Substitutions in a nanobody against an acyl carrier protein

The target was an acyl carrier protein from Flavobacteriaceae: MKEQLIAIVKEALELENENVSLTDHLSSYESWDSLGRLSLMALIDESFDIQLSDEEFNSFETIEDLHKALVAKKQ

The starting nanobody, numbered sequentially along its chain, was: DVQLVESGGGLVHPGGSLRLSCAASGRGFIILAMGWFRQAPGKDREFVAAITFLVGDTYYADSVQGRFTISRDNDKNSVYLQMNSLKPEDTAVYYCAAGKKDRLSDSEKDYDYWGRGTQVTVSS

Folding the sequences together gives this model.
Amino acid sequence: MKEQLIAIVKEALELENENVSLTDHLSSYESWDSLGRLSLMALIDESFDIQLSDEEFNSFETIEDLHKALVAKKQ
Amino acid sequence: DVQLVESGGGLVHPGGSLRLSCAASGRGFIILAMGWFRQAPGKDREFVAAITFLVGDTYYADSVQGRFTISRDNDKNSVYLQMNSLKPEDTAVYYCAAGKKDRLSDSEKDYDYWGRGTQVTVSS
């Protein structure tokens, strides 16, 4: 699962040629701007049928935070 | 592109068991659900079982509930089908399918990638 979530983030933020880990700070990526966040939100909705709020999304520091939120939404 | 490769098919007597495997491989792919369908000669392809990747929810066709178990290996993007108490009516080509959405579905249209199939024959 976590590897698939990393792949989703890489696609949304155009990081396909980068090493990406669950603990990287999302704000460290140049593509982590309003457009990149909107792209990730859309891909999350398409992939999981989960609509994260802007507040929830902006609270995430890492991909691991995102993973925990998604699991919580499906339970 | 994503390739799905099934293995583990074969000939078995009624009451026997087989374990099917399906591995997804490729470049830059996202798969969030996998499942199994089967097609007997002269029949439409029918749903067998599915599993989601986020929390591992499972769903089975009524005809296999209690006899078949779907499981996954998230590290290898692989799915398995343990088939116990096999009957002659289980004879079919078994297809692995994978979807880009984390959703349980018994509909072929919800799966984006398909394997070539592996033959399972249950004969007395």

All structures and binding outcomes here were computed predictions, and none was measured experimentally.

The first design made Ile31Met/Leu54Phe in the nanobody. The backbone of Ile31, in CDR1, had hydrogen-bonded to target Gln4, while Leu54, in CDR2, had nestled among target Met1, Phe48, Leu70, Val71 and Lys74. Predicted affinity fell sharply, and the nanobody could not be placed reliably. A rigid ring may have overfilled that largely hydrophobic site, although the methionine could also have been responsible.

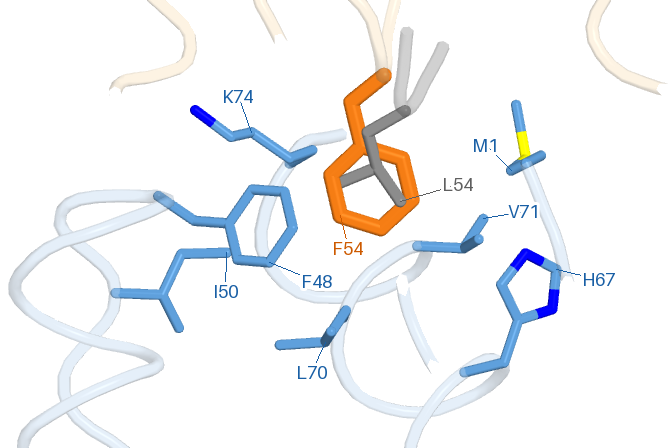
Leu54Phe near target Phe48, Leu70 and Val71, with the old side chain gray, the new one orange and target residues blue. Dashes in these pictures mark polar contacts in a single prediction; some don't hold up in repeat predictions, and the text doesn't count them.

Ile31Tyr/Asp102Trp, again on the starting sequence, changed the same CDR1 residue along with Asp102 in CDR3. That aspartate had shared a backbone hydrogen bond with target Ser47, leaned on target Phe48 and formed a salt bridge with target Lys74. The pair was predicted to be very harmful. No dependable pose emerged, perhaps because of the lost charge or the added bulk.

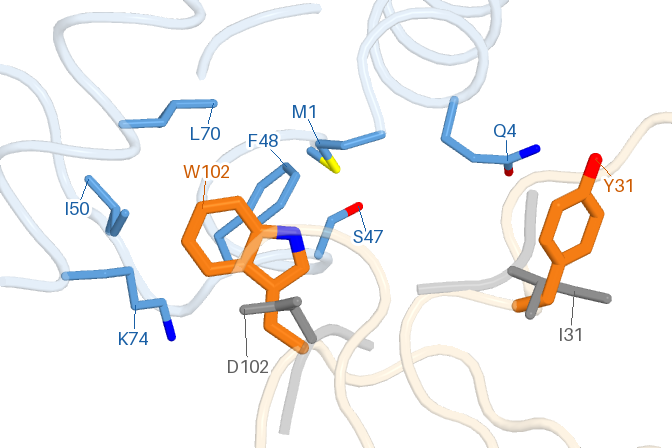
Ile31Tyr/Asp102Trp laid onto the earlier pose, with target Gln4, Ser47, Phe48 and Lys74.

In Phe29Ser/Leu54Ile, the nanobody gave up a CDR1 ring that grazed target Gln4 and Ala7, and the leucine beside target Phe48. Predicted binding was greatly reduced, leaving the orientation uncertain. Isoleucine branches closer to the backbone than leucine and may have fitted poorly, or the ring may have supported CDR1.

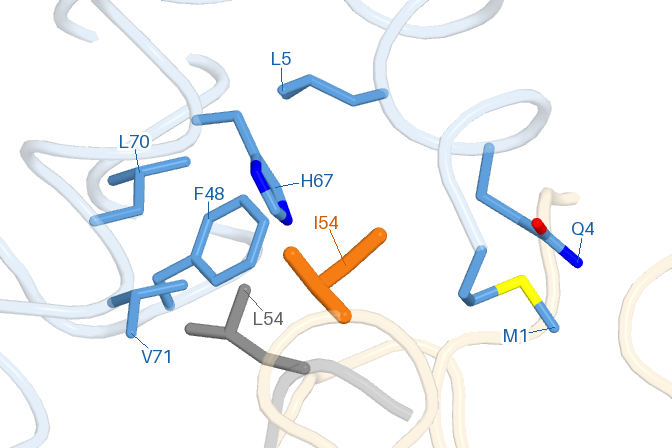
Leu54Ile among target Phe48, Leu70 and Val71.

Ile30Leu/Asp102Phe replaced the CDR1 isoleucine resting on target Ala7 and Ile8, together with the salt-bridging aspartate. The modelled interface deteriorated severely, with no credible arrangement of the chains. Losing the partner for target Lys74 was a plausible cause, though not an isolated one.

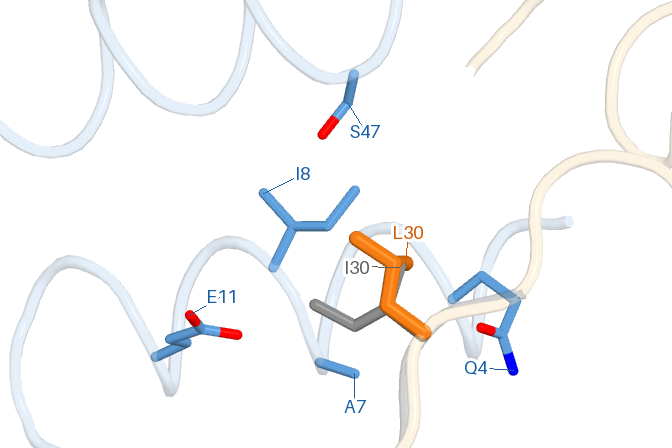
Ile30Leu laid onto the earlier pose, beside target Ala7 and Ile8.

Ile30Phe/Phe53Lys changed that same isoleucine and a CDR2 ring that only brushed target Met1 and Gln4. Predicted affinity dropped steeply. Without a trustworthy pose the reason was speculative, but a lysine near the target's hydrophobic surface could have been costly to desolvate.

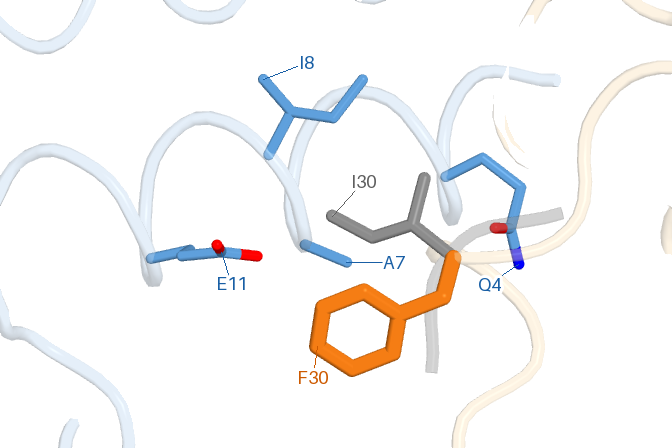
Ile30Phe laid onto the earlier pose, with target Ala7, Ile8 and Glu11.

Phe53Trp/Val55Leu enlarged that lightly engaged ring and a CDR2 valine that lay against target Val71. The modelled interface improved, and this design became the parent sequence. Trp53 spread across target Lys2, Gln4, Phe48 and His67, while Leu55 reached target Lys74 and Gln75. Nanobody framework residue Asp75 also gained a hydrogen bond to the backbone of target Met1. The larger side chains probably buried more surface, though neither could be credited alone.

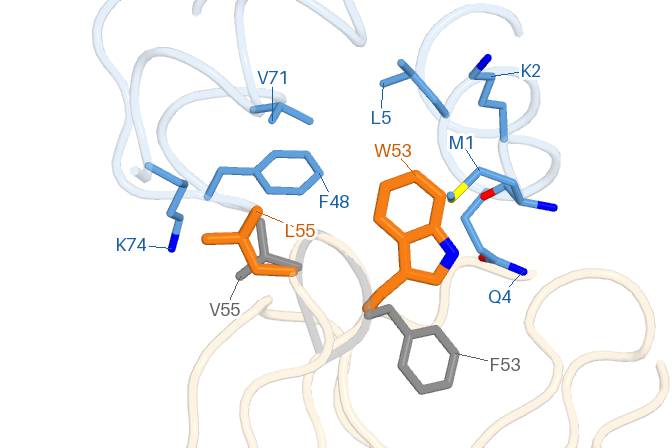
Phe53Trp/Val55Leu with target Lys2, Gln4, Phe48, Val71 and Lys74.

On that background, Phe29Asn/Leu54Met altered the peripheral CDR1 ring and the leucine contacting target Phe48, Leu70, Val71 and Lys74. Predicted binding was reduced. Met54 kept those neighbours, Asn29 skimmed only target Gln4, and nanobody Asn74 gained a backbone hydrogen bond with target Met1. The contacts did not readily explain the decline.

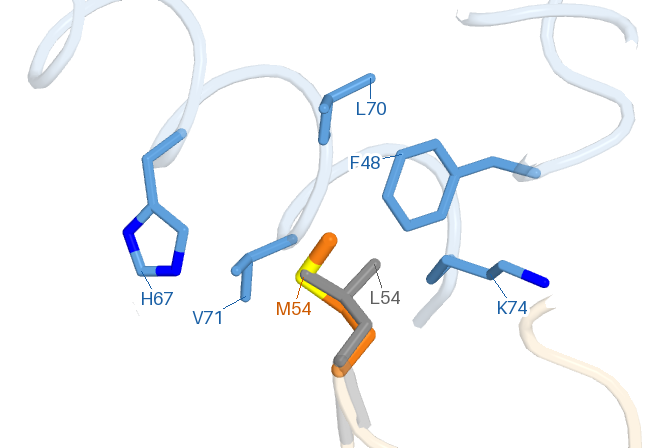
Leu54Met against target Phe48, Leu70, Val71 and Lys74.

Next came Leu32Ile/Asp102Leu. In the parent sequence, CDR1 Leu32 sat against target Ile8, Ser47 and Phe48, and Asp102 held target Lys74 through both its charge and a backbone hydrogen bond. Predicted affinity fell a long way, and the complex became ill defined. Either the shifted branching or the missing carboxylate could have unsettled the region around target Phe48.

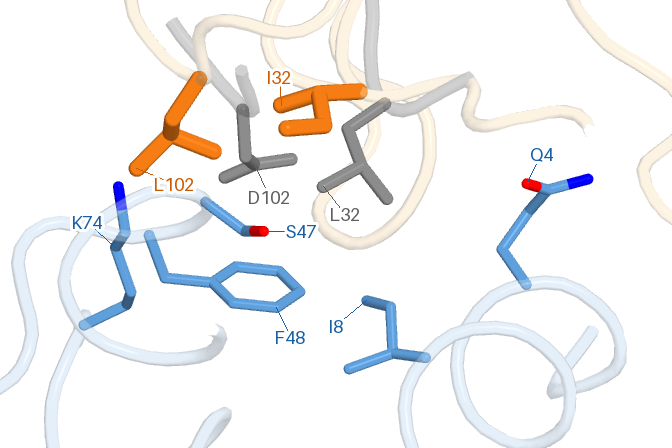
Leu32Ile/Asp102Leu near target Ile8, Ser47, Phe48 and Lys74.

Phe29Leu/Arg103His exchanged the ring near target Gln4 and Ala7, and a CDR3 arginine with no persistent target contact. This was predicted to be harmless but brought no clear gain, so the parent sequence was retained. Leu29 made the same glancing contacts and His103 stayed unengaged, suggesting that neither original side chain was essential.

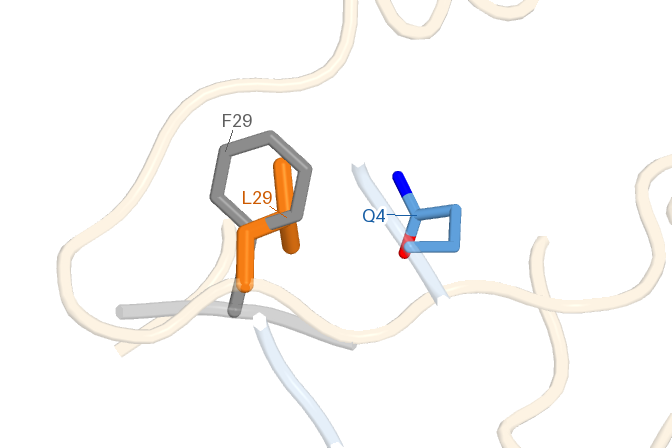
Phe29Leu beside target Gln4.

Phe29Tyr/Leu55Gln added a hydroxyl to that ring and put an amide where leucine had lain along target Lys74 and Gln75. The modelled interface deteriorated markedly. Tyr29 touched the target as lightly as before, while Gln55 kept only target Lys74. Reduced nonpolar packing at the target's C-terminus may have contributed.

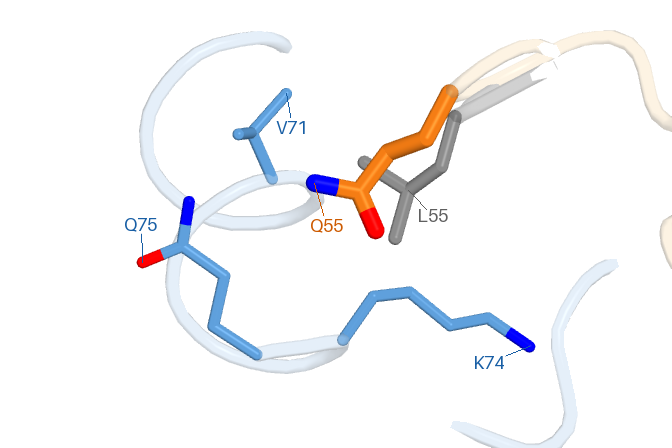
Leu55Gln with target Val71, Lys74 and Gln75.

With Phe29Asp/Asp102Glu, the peripheral ring became an acid and the partner of target Lys74 grew by a methylene. Predicted binding was much reduced. Glu102 kept the backbone hydrogen bonds but lost the salt bridge, and Asp29 made no lasting contact. Although nanobody Ile30 picked up target Gln4, Ile31 lost its hydrogen bond there, and Trp53 left target Lys2 and Phe48. Carboxylate placement may have mattered, as may a disturbance of CDR1.

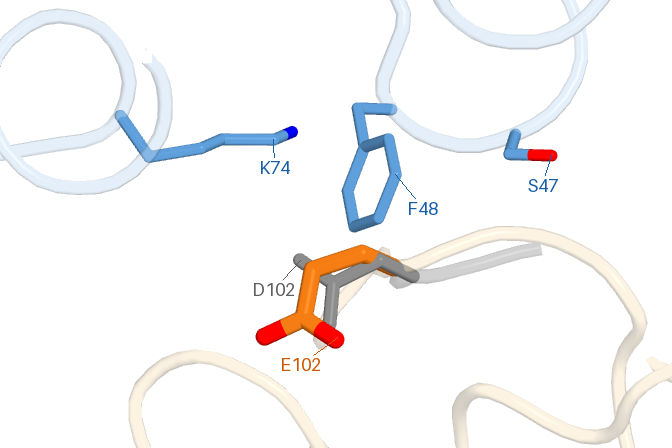
Asp102Glu beside target Ser47, Phe48 and Lys74.

Ile30Phe/Leu55Asp changed the residues lying on target Ala7 and Ile8 and on target Lys74 and Gln75, respectively. The combination was predicted to be harmful. Phe30 preserved its position's contacts, but Asp55 no longer reached target Gln75, Leu54 lost target Val71, and Asp102 lost its hydrogen bond and salt bridge to target Lys74. The new acid may have competed for that lysine.

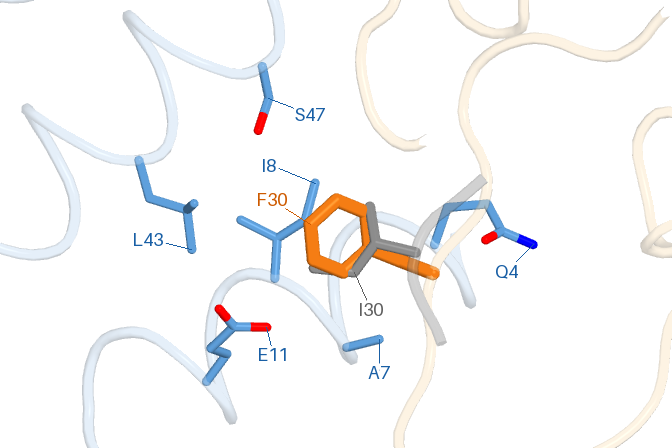
Ile30Phe near target Ala7, Ile8 and Leu43.

Ile31Val/Leu32Ile made conservative substitutions where CDR1 bonded to target Gln4 and met target Ile8, Ser47 and Phe48. Predicted affinity plunged, and no convincing pose remained. Both designs containing Ile32 had behaved this way, hinting that leucine's shape mattered, although that substitution was never made alone.

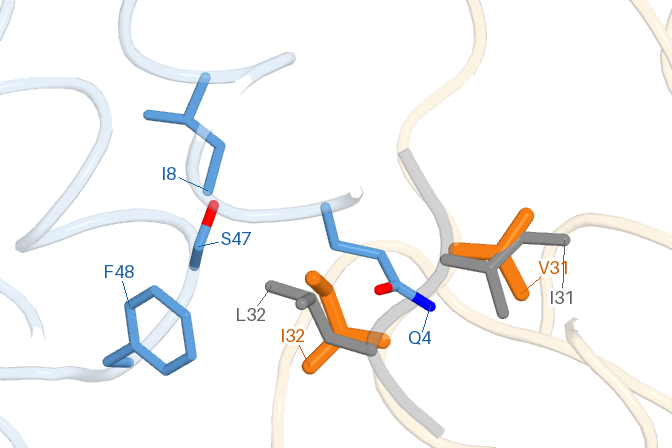
Ile31Val/Leu32Ile with target Gln4, Ile8, Ser47 and Phe48.

Phe29Asn/Asp102Gln put neutral amides in place of the ring near target Ala7 and the acid paired with target Lys74. Predicted binding was severely reduced, with the nanobody's placement unresolved. Glutamine cannot form a salt bridge, which offered one explanation, and a polar residue 29 offered another.

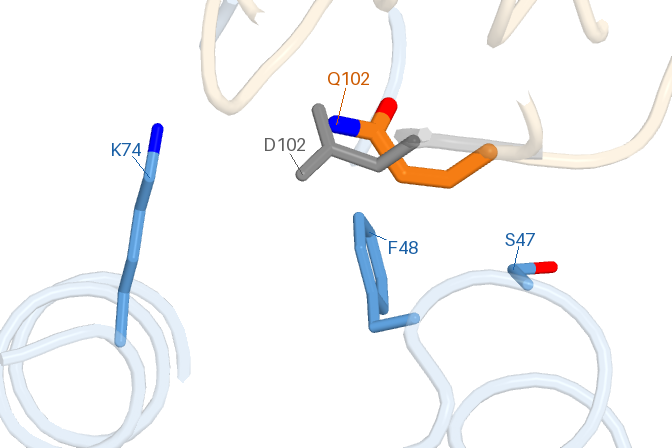
Asp102Gln near target Ser47, Phe48 and Lys74.

Leu55Gly/Arg103Asp removed the side chain covering target Lys74 and Gln75 and reversed the charge at the unengaged CDR3 position. The predicted effect was strongly harmful. Neither new residue held a target contact. Lost packing and a looser CDR2 were likely factors, though the charge reversal could have contributed.

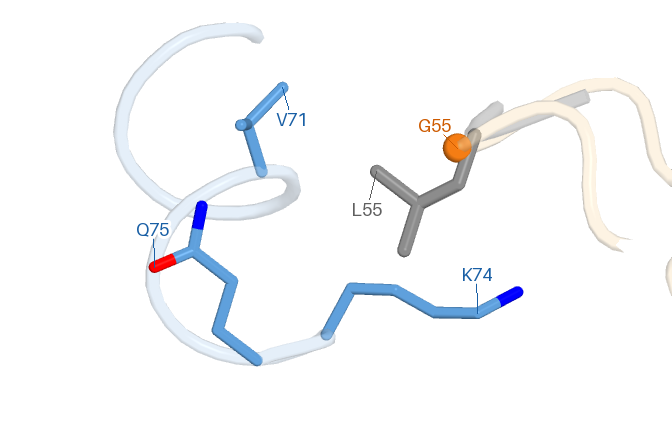
Leu55Gly beside target Val71, Lys74 and Gln75.

Ile30Phe/Arg103Leu replaced the isoleucine on target Ala7 and Ile8 and the same unengaged arginine. Predicted affinity rose, and both substitutions were kept. Phe30 rested on target Ile8 alone, and Leu103 found no regular partner, so the contacts did not account for the gain. Phe30 had earlier accompanied declines alongside Lys53 or Asp55, suggesting that those charges were the liabilities or that Leu103 helped indirectly here.

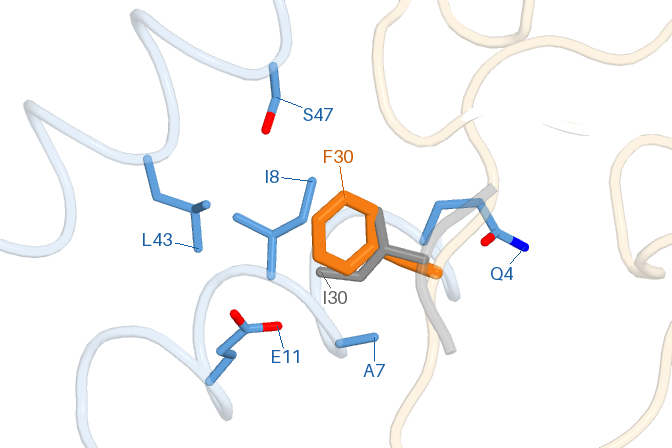
Ile30Phe with target Ala7, Ile8, Leu43 and Ser47.

The best design overall carried Ile30Phe/Phe53Trp/Val55Leu/Arg103Leu. Its predicted binding was improved over the start, with moderate confidence in the modelled interface. Its sequence was: DVQLVESGGGLVHPGGSLRLSCAASGRGFFILAMGWFRQAPGKDREFVAAITWLLGDTYYADSVQGRFTISRDNDKNSVYLQMNSLKPEDTAVYYCAAGKKDLLSDSEKDYDYWGRGTQVTVSS

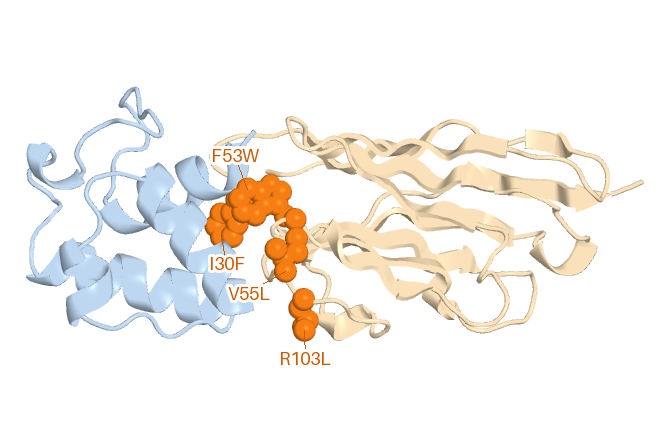
The whole final complex, with the target pale blue, the nanobody pale orange and the substituted side chains as orange spheres.

Overall, the predictions favored a binder that covered the target's Ile8, Phe48, Leu70 and Val71 with well-fitted hydrophobic side chains. On the nanobody, that meant leucines at 32 and 54, flanked by tryptophan at 53 and leucine at 55, with phenylalanine acceptable at 30. They also favored Asp102, which joined target Ser47, Phe48 and Lys74, and hydrogen bonds to target Gln4 from the Ile31 backbone and framework Asn77. Nanobody position 103 accepted histidine or leucine, and 29 accepted leucine. Because substitutions always came in pairs, individual verdicts remained tentative, but the predictions argued against replacing Asp102, reshaping residues 31, 32 or 54, introducing polar or charged side chains at 29, 53 or 55, and trimming 55 to glycine.